# Side-chain swaps in a nanobody modelled against an ASPIC/UnbV domain-containing protein

Target, an ASPIC/UnbV domain-containing protein from an Acidobacteriota bacterium (possibly a single domain of it): MNGPAYLLRNDGGNADHWMEIKTVGRESNRDGIGARVEVRTGAERQIDEVRSGGSYLSQNDLRLHFGLGSHVMVDEVTLRWPSGRVDRLRKVPANRLIIVEEGKGLVRAQP

Starting binder, a 113-residue nanobody: QVQLVESGGGLVQPGRSLRLSCAASGYTLRFNDIAWYRQAPGKQRELVASIYVFGATDYADSVKGRFTISRDNGKNTVYLQMNSLKPEDTAVYYCNVWDSDYWGQGTQVTVSS

Predicted starting complex, target first:
């Protein structure tokens, strides 16, 4: 069907990229509740905090989710732990869960 | 705590090669971004090469094509292969985990005719 011009403008922004981050505390509490996580892609940055919200019965409930738009790679992930420790990772490919342990860095990644 | 030990430096003539090693204890290098830096007398410490957790690498323009950073996960060691060495490569070389303020003693590389 030939639609109006706006159908031709639908350019495939449907392939938005993402990253999920799960924290594992050591000096901080085990789930990393209170950790602040910053994700930077180019000039953009997003910050979120691991919170013990109403659904804390599984570790999947404590994952942070970041939308990356068209970026296929995160330039930098910074984790500031409740203990005051800071951990950083750079050049992390999009579209995966990463599990970061306080003081150790990336301990697991899942596509 | 983290201990980083650099080795493999020495005195060599221009055009020769050296391989530097960075071994770590108390830390798993495979899970972290690692970089080599160098500092010549009277100069600022400068970034030379980086290897990221997922395998990407970056190099300073002055060493691109001559130096190669690599990682051996089985030995918990990061290497810097330095080919076609020039007198301006003379410096103390350090490895560093990018998120840390801790530095080892470094290893001296001297390139002299």
């Amino acid at each position: 069907m030939n639609g109006p011009a706006y159908l031709l403008r639908n350019d495939g922004g449907n392939a938005d990229h993402w990253m999920e981050i799960k924290t594992v505390g050591r000096e901080s509490n085990r789930d990393g509740i209170g950790a602040r996580v910053e994700v930077r892609t180019g000039a953009e940055r997003q910050i979120d905090e691991v919170r013990s919200g109403g659904s804390y019965l599984s570790q999947n409930d404590l994952r942070l989710h970041f939308g990356l738009g068209s970026h296929v790679m995160v330039d930098e992930v910074t984790l500031r732990w409740p203990s005051g420790r800071v951990d950083r990772l750079r050049k992390v490919p999009a579209n995966r869960l990463i599990i970061v342990e306080e003081g150790k860095g990336l301990v697991r990644a899942q596509p | 705590q983290v201990q980083l030990v650099e080795s493999g430096g020495g005195l060599v003539q221009p055009g020769r090669s050296l391989r530097l090693s960075c071994a770590a204890s108390g830390y798993t290098l495979r899970f972290n971004d690692i970089a080599w830096y160098r500092q010549a007398p009277g100069k600022q410490r400068e970034l030379v090469a980086s290897i990221y957790v997922f395998g990407a690498t970056d190099y300073a323009d002055s060493v691109k094509g001559r130096f190669t950073i690599s990682r051996d996960n089985g030995k918990n060691t990061v290497y810097l292969q330095m080919n076609s060495l020039k007198p301006e490569d003379t410096a103390v070389y350090y490895c560093n985990v990018w998120d840390s303020d801790y530095w080892g003693q470094g290893t001296q590389v001297t390139v002299s005719s």

The site lay on target strands that mixed basic residues (R88, R90, K91, R96, K104) with nonpolar ones (L89, V92, P93, L106, A109), and all three of the nanobody's CDR loops reached it. Numbering is sequential along each chain and follows no antibody scheme.

All structures and outcomes here were computed, with no assay behind them. Each round was compared with the parent, the best design up to that point, and swapped residues always belonged to the binder.

## 1. F54→H

F54 in CDR2 rested against target V92, P93, R96, L106 and A109. Histidine underperformed in silico, and the starting design remained the parent. The variant could not be placed reliably on the target, perhaps because a smaller, more polar ring suited this largely nonpolar patch poorly.

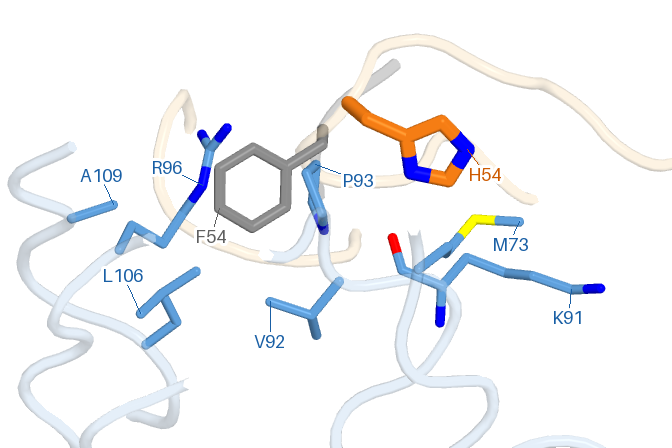
F54→H among target V92, P93, R96, L106 and A109, with the old side chain in gray, the new one in orange and target residues in blue. These views use one predicted model apiece and draw its polar contacts as dashes; the text goes by what most predictions agree on, which may be fewer bonds.

## 2. F31→D/F54→G

F31 in CDR1 lay against target L106 and shared a backbone hydrogen bond with it, while F54 covered the patch around target V92 and P93. The pair was predicted to be damaging and was dropped. No dependable binding arrangement emerged. Removing two aromatic rings probably cost nonpolar burial, although the share of each swap was unresolved.

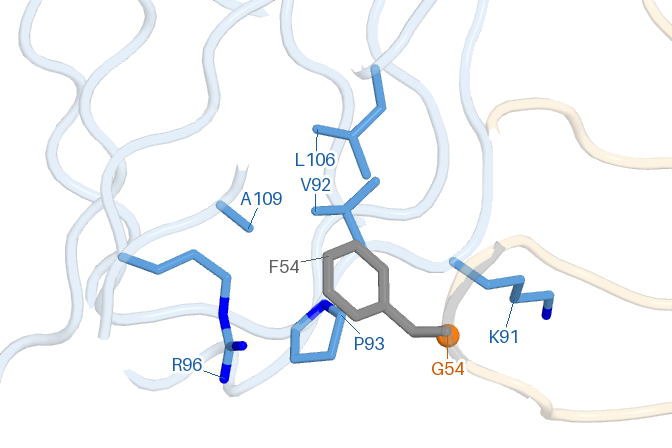
F54→G, overlaid on the parent's pose, near target V92, P93, R96, L106 and A109.

## 3. N32→V

N32 in CDR1 formed a hydrogen bond to the backbone of target K104. Valine outperformed it in silico by a wide margin, and this variant became the parent. V32 only grazed target K104 and G105, but binder F31 gained contact with G105. The lost hydrogen bond may have contributed little, and the β-branched valine may have helped the loop settle against the strand.

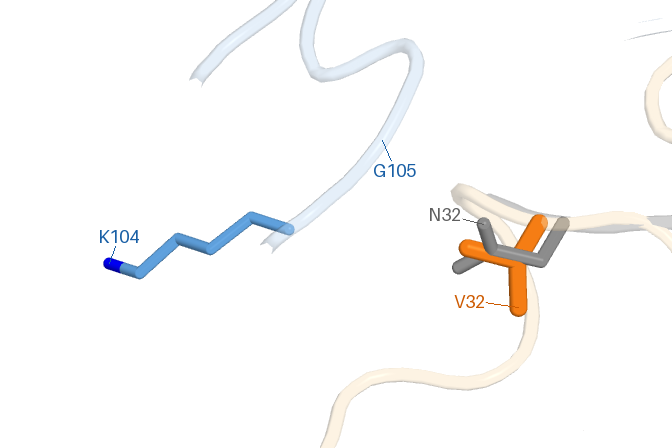
N32→V beside target K104 and G105.

## 4. D58→K

D58 in CDR2 made only glancing contact with target K91. Reversing its charge was predicted to be severely damaging, so the aspartate stayed. The modelled complex became uncertain. Because charges act beyond touching distance, a likely cause was the exchange of attraction for repulsion near a basic surface.

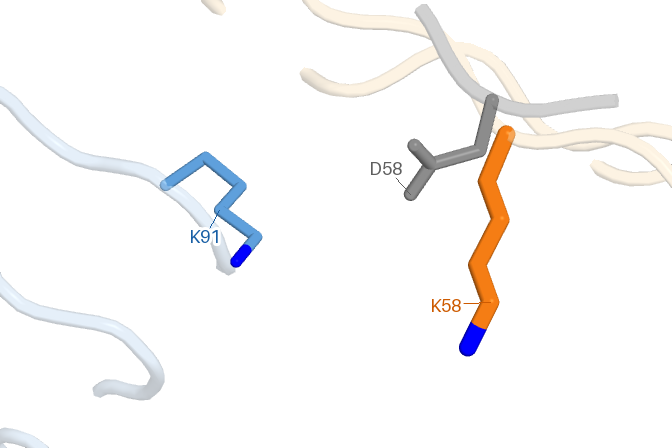
D58→K beside target K91.

## 5. W98→Y

W98 in CDR3 leaned on target R90. Tyrosine was predicted to be tolerated, with no gain to carry forward. It kept the contact, suggesting that a single aromatic ring could serve beside this arginine in this parent.

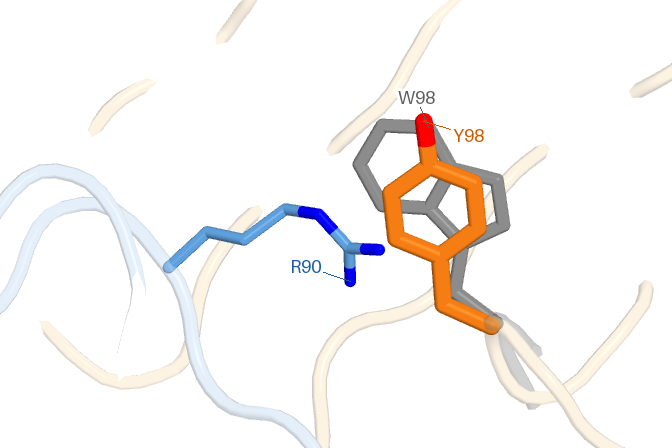
W98→Y beside target R90.

## 6. F31→L

F31 now lay along target G105, L106 and V107 and retained its backbone hydrogen bond with L106. Leucine performed on a par with it in silico and was not adopted. All of these contacts persisted, so aromaticity seemed unnecessary when another hydrophobic side chain covered the same surface.

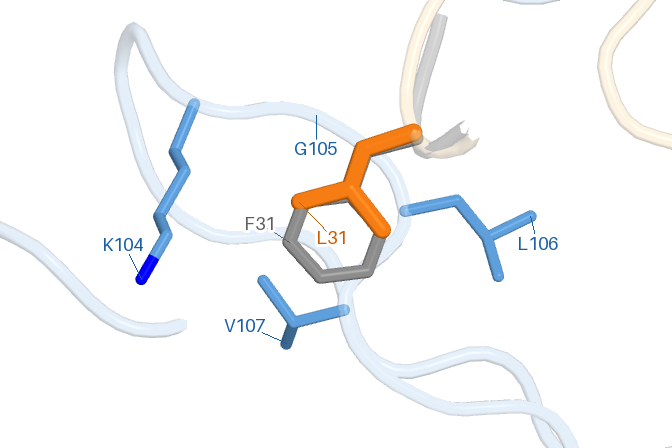
F31→L along target K104, G105, L106 and V107.

## 7. W98→F

The tryptophan resting on target R90 was replaced with phenylalanine. The computed outcome was essentially unchanged, and the parent kept W98. F98 scarcely reached the arginine, implying that this parent depended little on close packing there.

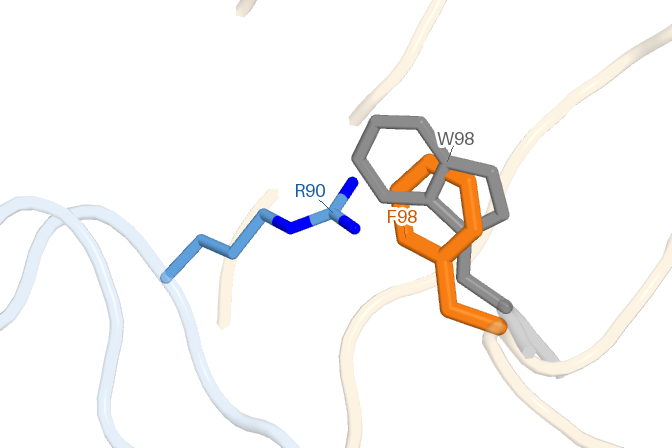
W98→F beside target R90.

## 8. D33→V/Y52→F

D33 in CDR1 was hydrogen-bonded to the backbone of target R90, and Y52 in CDR2 lay against target R90 and K91. The double swap underperformed badly in silico and was discarded. It yielded no trustworthy placement. Stripping a carboxylate and a hydroxyl from beside these basic residues plausibly removed useful polar interactions, but neither swap was tested alone.

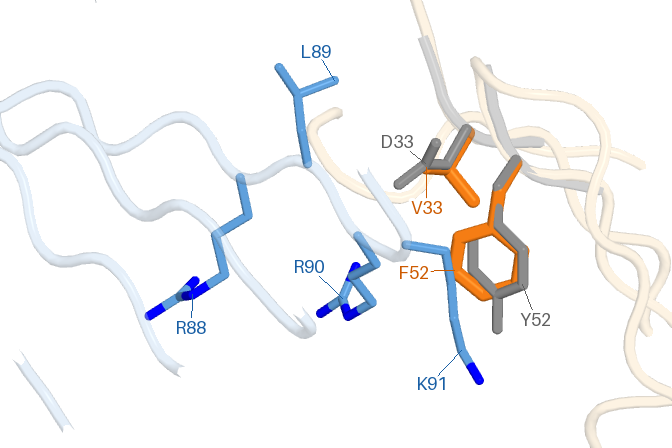
D33→V/Y52→F, overlaid on the parent's pose, near target R88, L89, R90 and K91.

## 9. Y27→R/F31→P

Y27 in CDR1 brushed target G103 and K104, while F31 held the target strand from G105 to V107. Together the swaps were predicted to be damaging, and neither was kept. R27 found no stable partner, and P31 retained only a light touch on target L106, without the backbone hydrogen bond. Binder R30 gained contact with target K104, and binder D99 formed a salt bridge with target R88. Proline, which restricts the backbone and lacks an amide hydrogen, may have cost more than these contacts returned, though R27 could also have contributed.

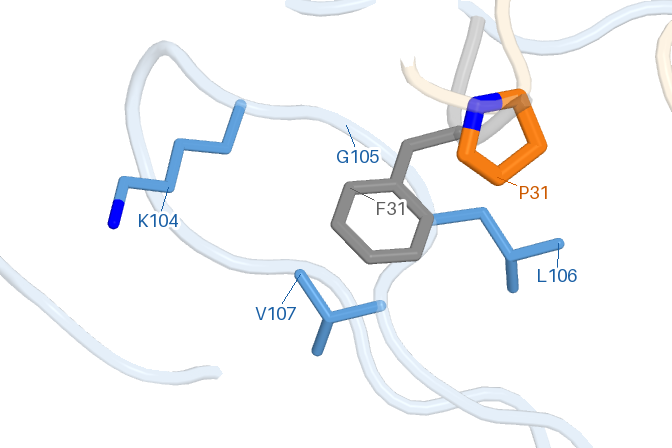
F31→P along target K104, G105, L106 and V107.

## 10. F31→Y/Y52→F

This round added a hydroxyl to F31, on target G105 to V107, and removed one from Y52, on target R90 and K91. The variant fell far below the parent in silico and was set aside. Both rings kept their partners and the backbone hydrogen bond survived, so the contacts did not explain the loss. Y52→F also featured in round 8, which cast suspicion on it without isolating it.

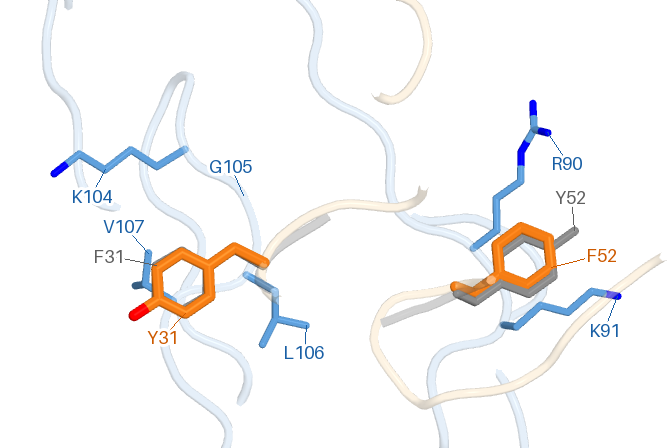
F31→Y/Y52→F with target R90, K91 and K104 to V107.

## 11. Y52→W/F54→W

Y52 bordered target R90 and K91, and F54 occupied the neighbouring nonpolar patch. Enlarging both to tryptophan was predicted to be highly damaging, and the parent stood. No well-defined complex was obtained, possibly because one or both indoles were too bulky for the space under CDR2.

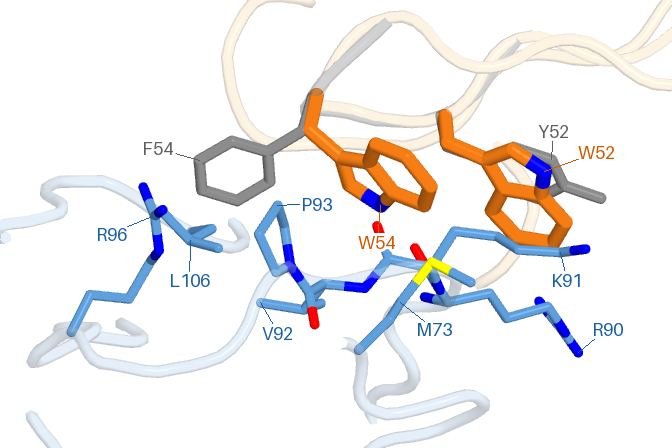
Y52→W/F54→W, overlaid on the parent's pose, near target R90, K91, V92, P93, R96 and L106.

## 12. Y27→F/V53→I

Y27 skimmed target G103 and K104, and V53 in CDR2 sat against target L106. Although both swaps were conservative, the pair strongly underperformed in silico and was rejected. F27 had no lasting contact, I53 still met L106, and binder D33 gained a salt bridge with target R90. However, binder F31 lost both its contact with target G105 and its backbone hydrogen bond with L106. Either swap might have nudged CDR1 off that strand.

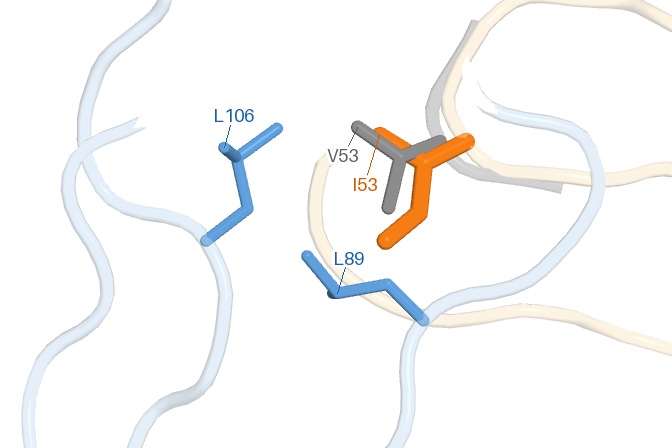
V53→I beside target L89 and L106.

## 13. V32→L

V32 lay just within reach of target K104 and G105. Leucine underperformed in silico and was not retained. It pressed more closely on K104, and binder D99 gained a salt bridge with target R88. These added contacts left the decline unexplained, though a change in the loop's preferred shape was possible.

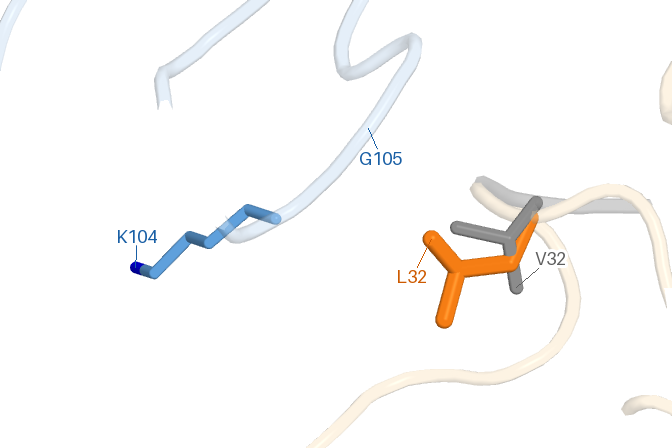
V32→L beside target K104 and G105.

## 14. R30→S

R30 in CDR1 had no persistent contact with the target. Serine was predicted to be tolerated but no better, leaving the parent unchanged. S30 likewise had no partner, while binder F31 reached target K104 and binder D99 approached the similarly charged target E76. The side chain at position 30 appeared to matter little.

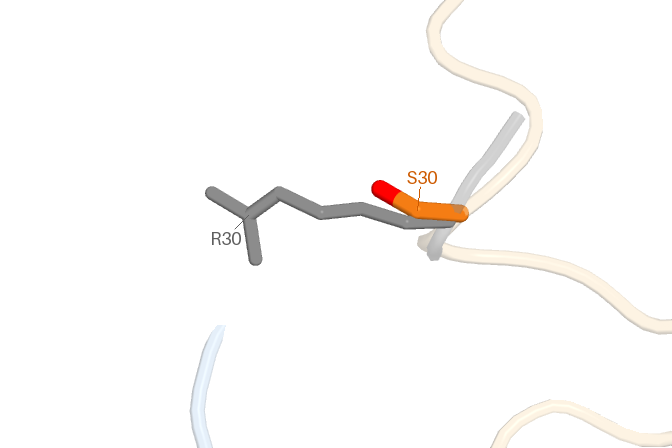
R30→S, with no target residue near enough to be drawn.

## 15. V32→R/A56→I

V32 lightly touched target K104 and G105, and A56 in CDR2 rested on target K91. This combination was predicted to be advantageous and became the parent. R32 formed a salt bridge with target D87 and lay along K104 and G105, while I56 reached target M73 as well as K91. Elsewhere, binder Y27 hydrogen-bonded to the backbone of target K104, binder F31 contacted the same lysine, and binder D33 formed a salt bridge with target R90. Charge pairing, wider nonpolar contact or both could have produced the gain.

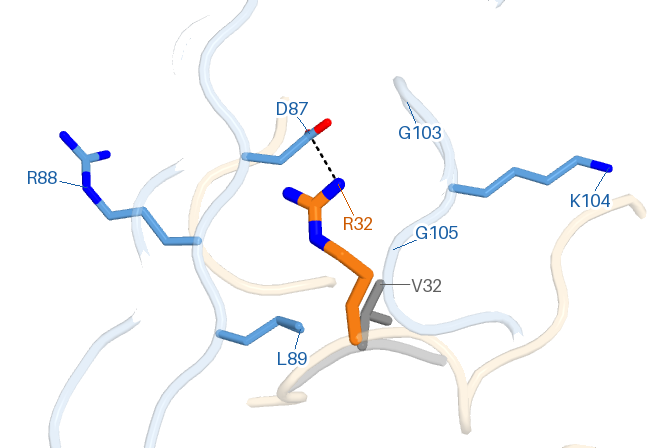
V32→R among target D87, R88, L89, G103, K104 and G105.

## 16. Y52→Q

Y52 lay against target R90 and K91. With glutamine in its place, the design underperformed sharply in silico, so tyrosine was retained. The binder's position could no longer be predicted with confidence. A flexible amide probably could not replace the flat ring that had supported these long basic side chains.

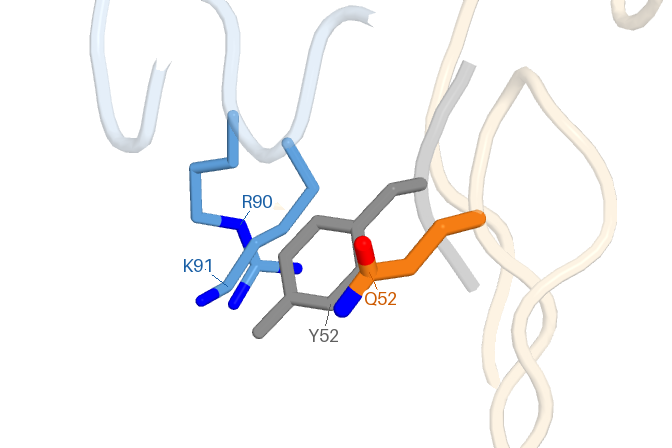
Y52→Q beside target R90 and K91.

## 17. W98→F

W98 still contacted target R90 when the swap from round 7 recurred on the newer parent. This time it was predicted to be damaging, and it was dropped. F98 again made only marginal contact, so that change alone did not account for the different outcomes. Packing around target R90 may have mattered more once it was paired with binder D33.

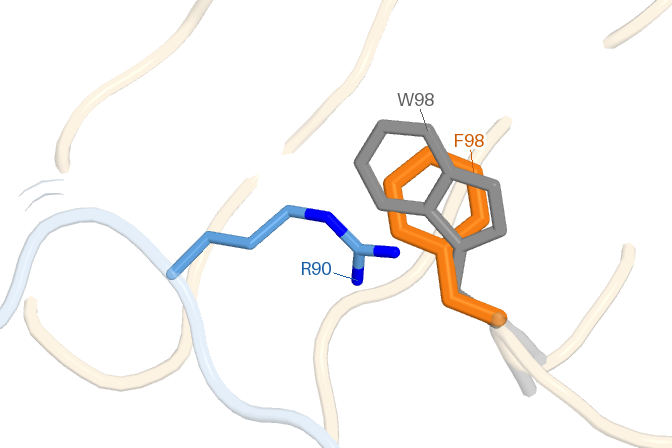
W98→F next to target R90.

## 18. S100→T

S100 in CDR3 made no sustained contact with the target. Threonine outperformed it in silico and was carried forward. T100 also lacked a steady partner, so direct contacts offered no explanation, although an effect on the shape of CDR3 was conceivable.

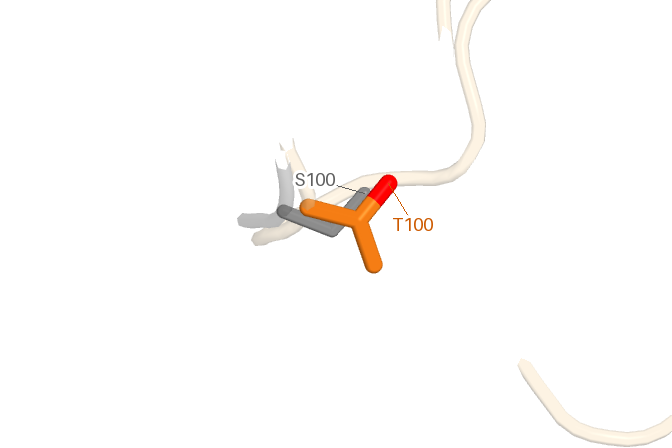
S100→T, with no target residue near enough to be drawn.

## The resulting design

The best design overall came from round 18: QVQLVESGGGLVQPGRSLRLSCAASGYTLRFRDIAWYRQAPGKQRELVASIYVFGITDYADSVKGRFTISRDNGKNTVYLQMNSLKPEDTAVYYCNVWDTDYWGQGTQVTVSS

It carried N32→R/A56→I/S100→T and far outperformed the start in silico, with a confidently predicted interface. In that model, binder R32 paired with target D87 and hydrogen-bonded to the backbones of target G103 and K104, despite lying near the positive charge of target R85. Binder D33 and D99 both formed salt bridges with target R90.

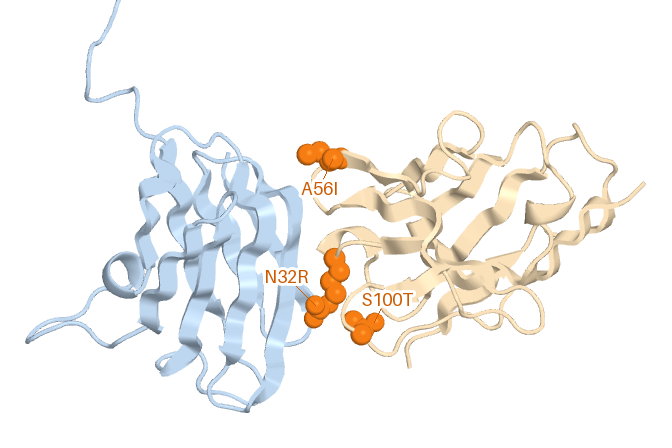
The whole final complex, with the target in pale blue, the binder in pale orange and side chains that differ from the start as orange spheres.

## What the predictions favored

The predictions favored hydrophobic cover of the target surface around L106 and V92. Binder position 31 accepted phenylalanine or leucine, both with the backbone hydrogen bond to target L106 intact. In CDR2, phenylalanine was preferred at 54 and tyrosine at 52, where it met target R90 and K91. Every variant that altered either ring underperformed, although only H54 and Q52 were tested singly.

Around this core, the models favored complementary charge: binder aspartates at 33, 58 and 99 faced basic target residues, with the clearest evidence for D58. Valine surpassed asparagine and leucine at binder position 32, and arginine reaching target D87 did better still when combined with isoleucine at 56. In CDR3, tryptophan was the safest choice at 98 and threonine was preferred at 100.

The predictions argued against a positive charge at binder position 58, smaller polar side chains at 52 or 54, enlarging both of those rings together, and swaps that broke the backbone pairing between binder position 31 and target L106.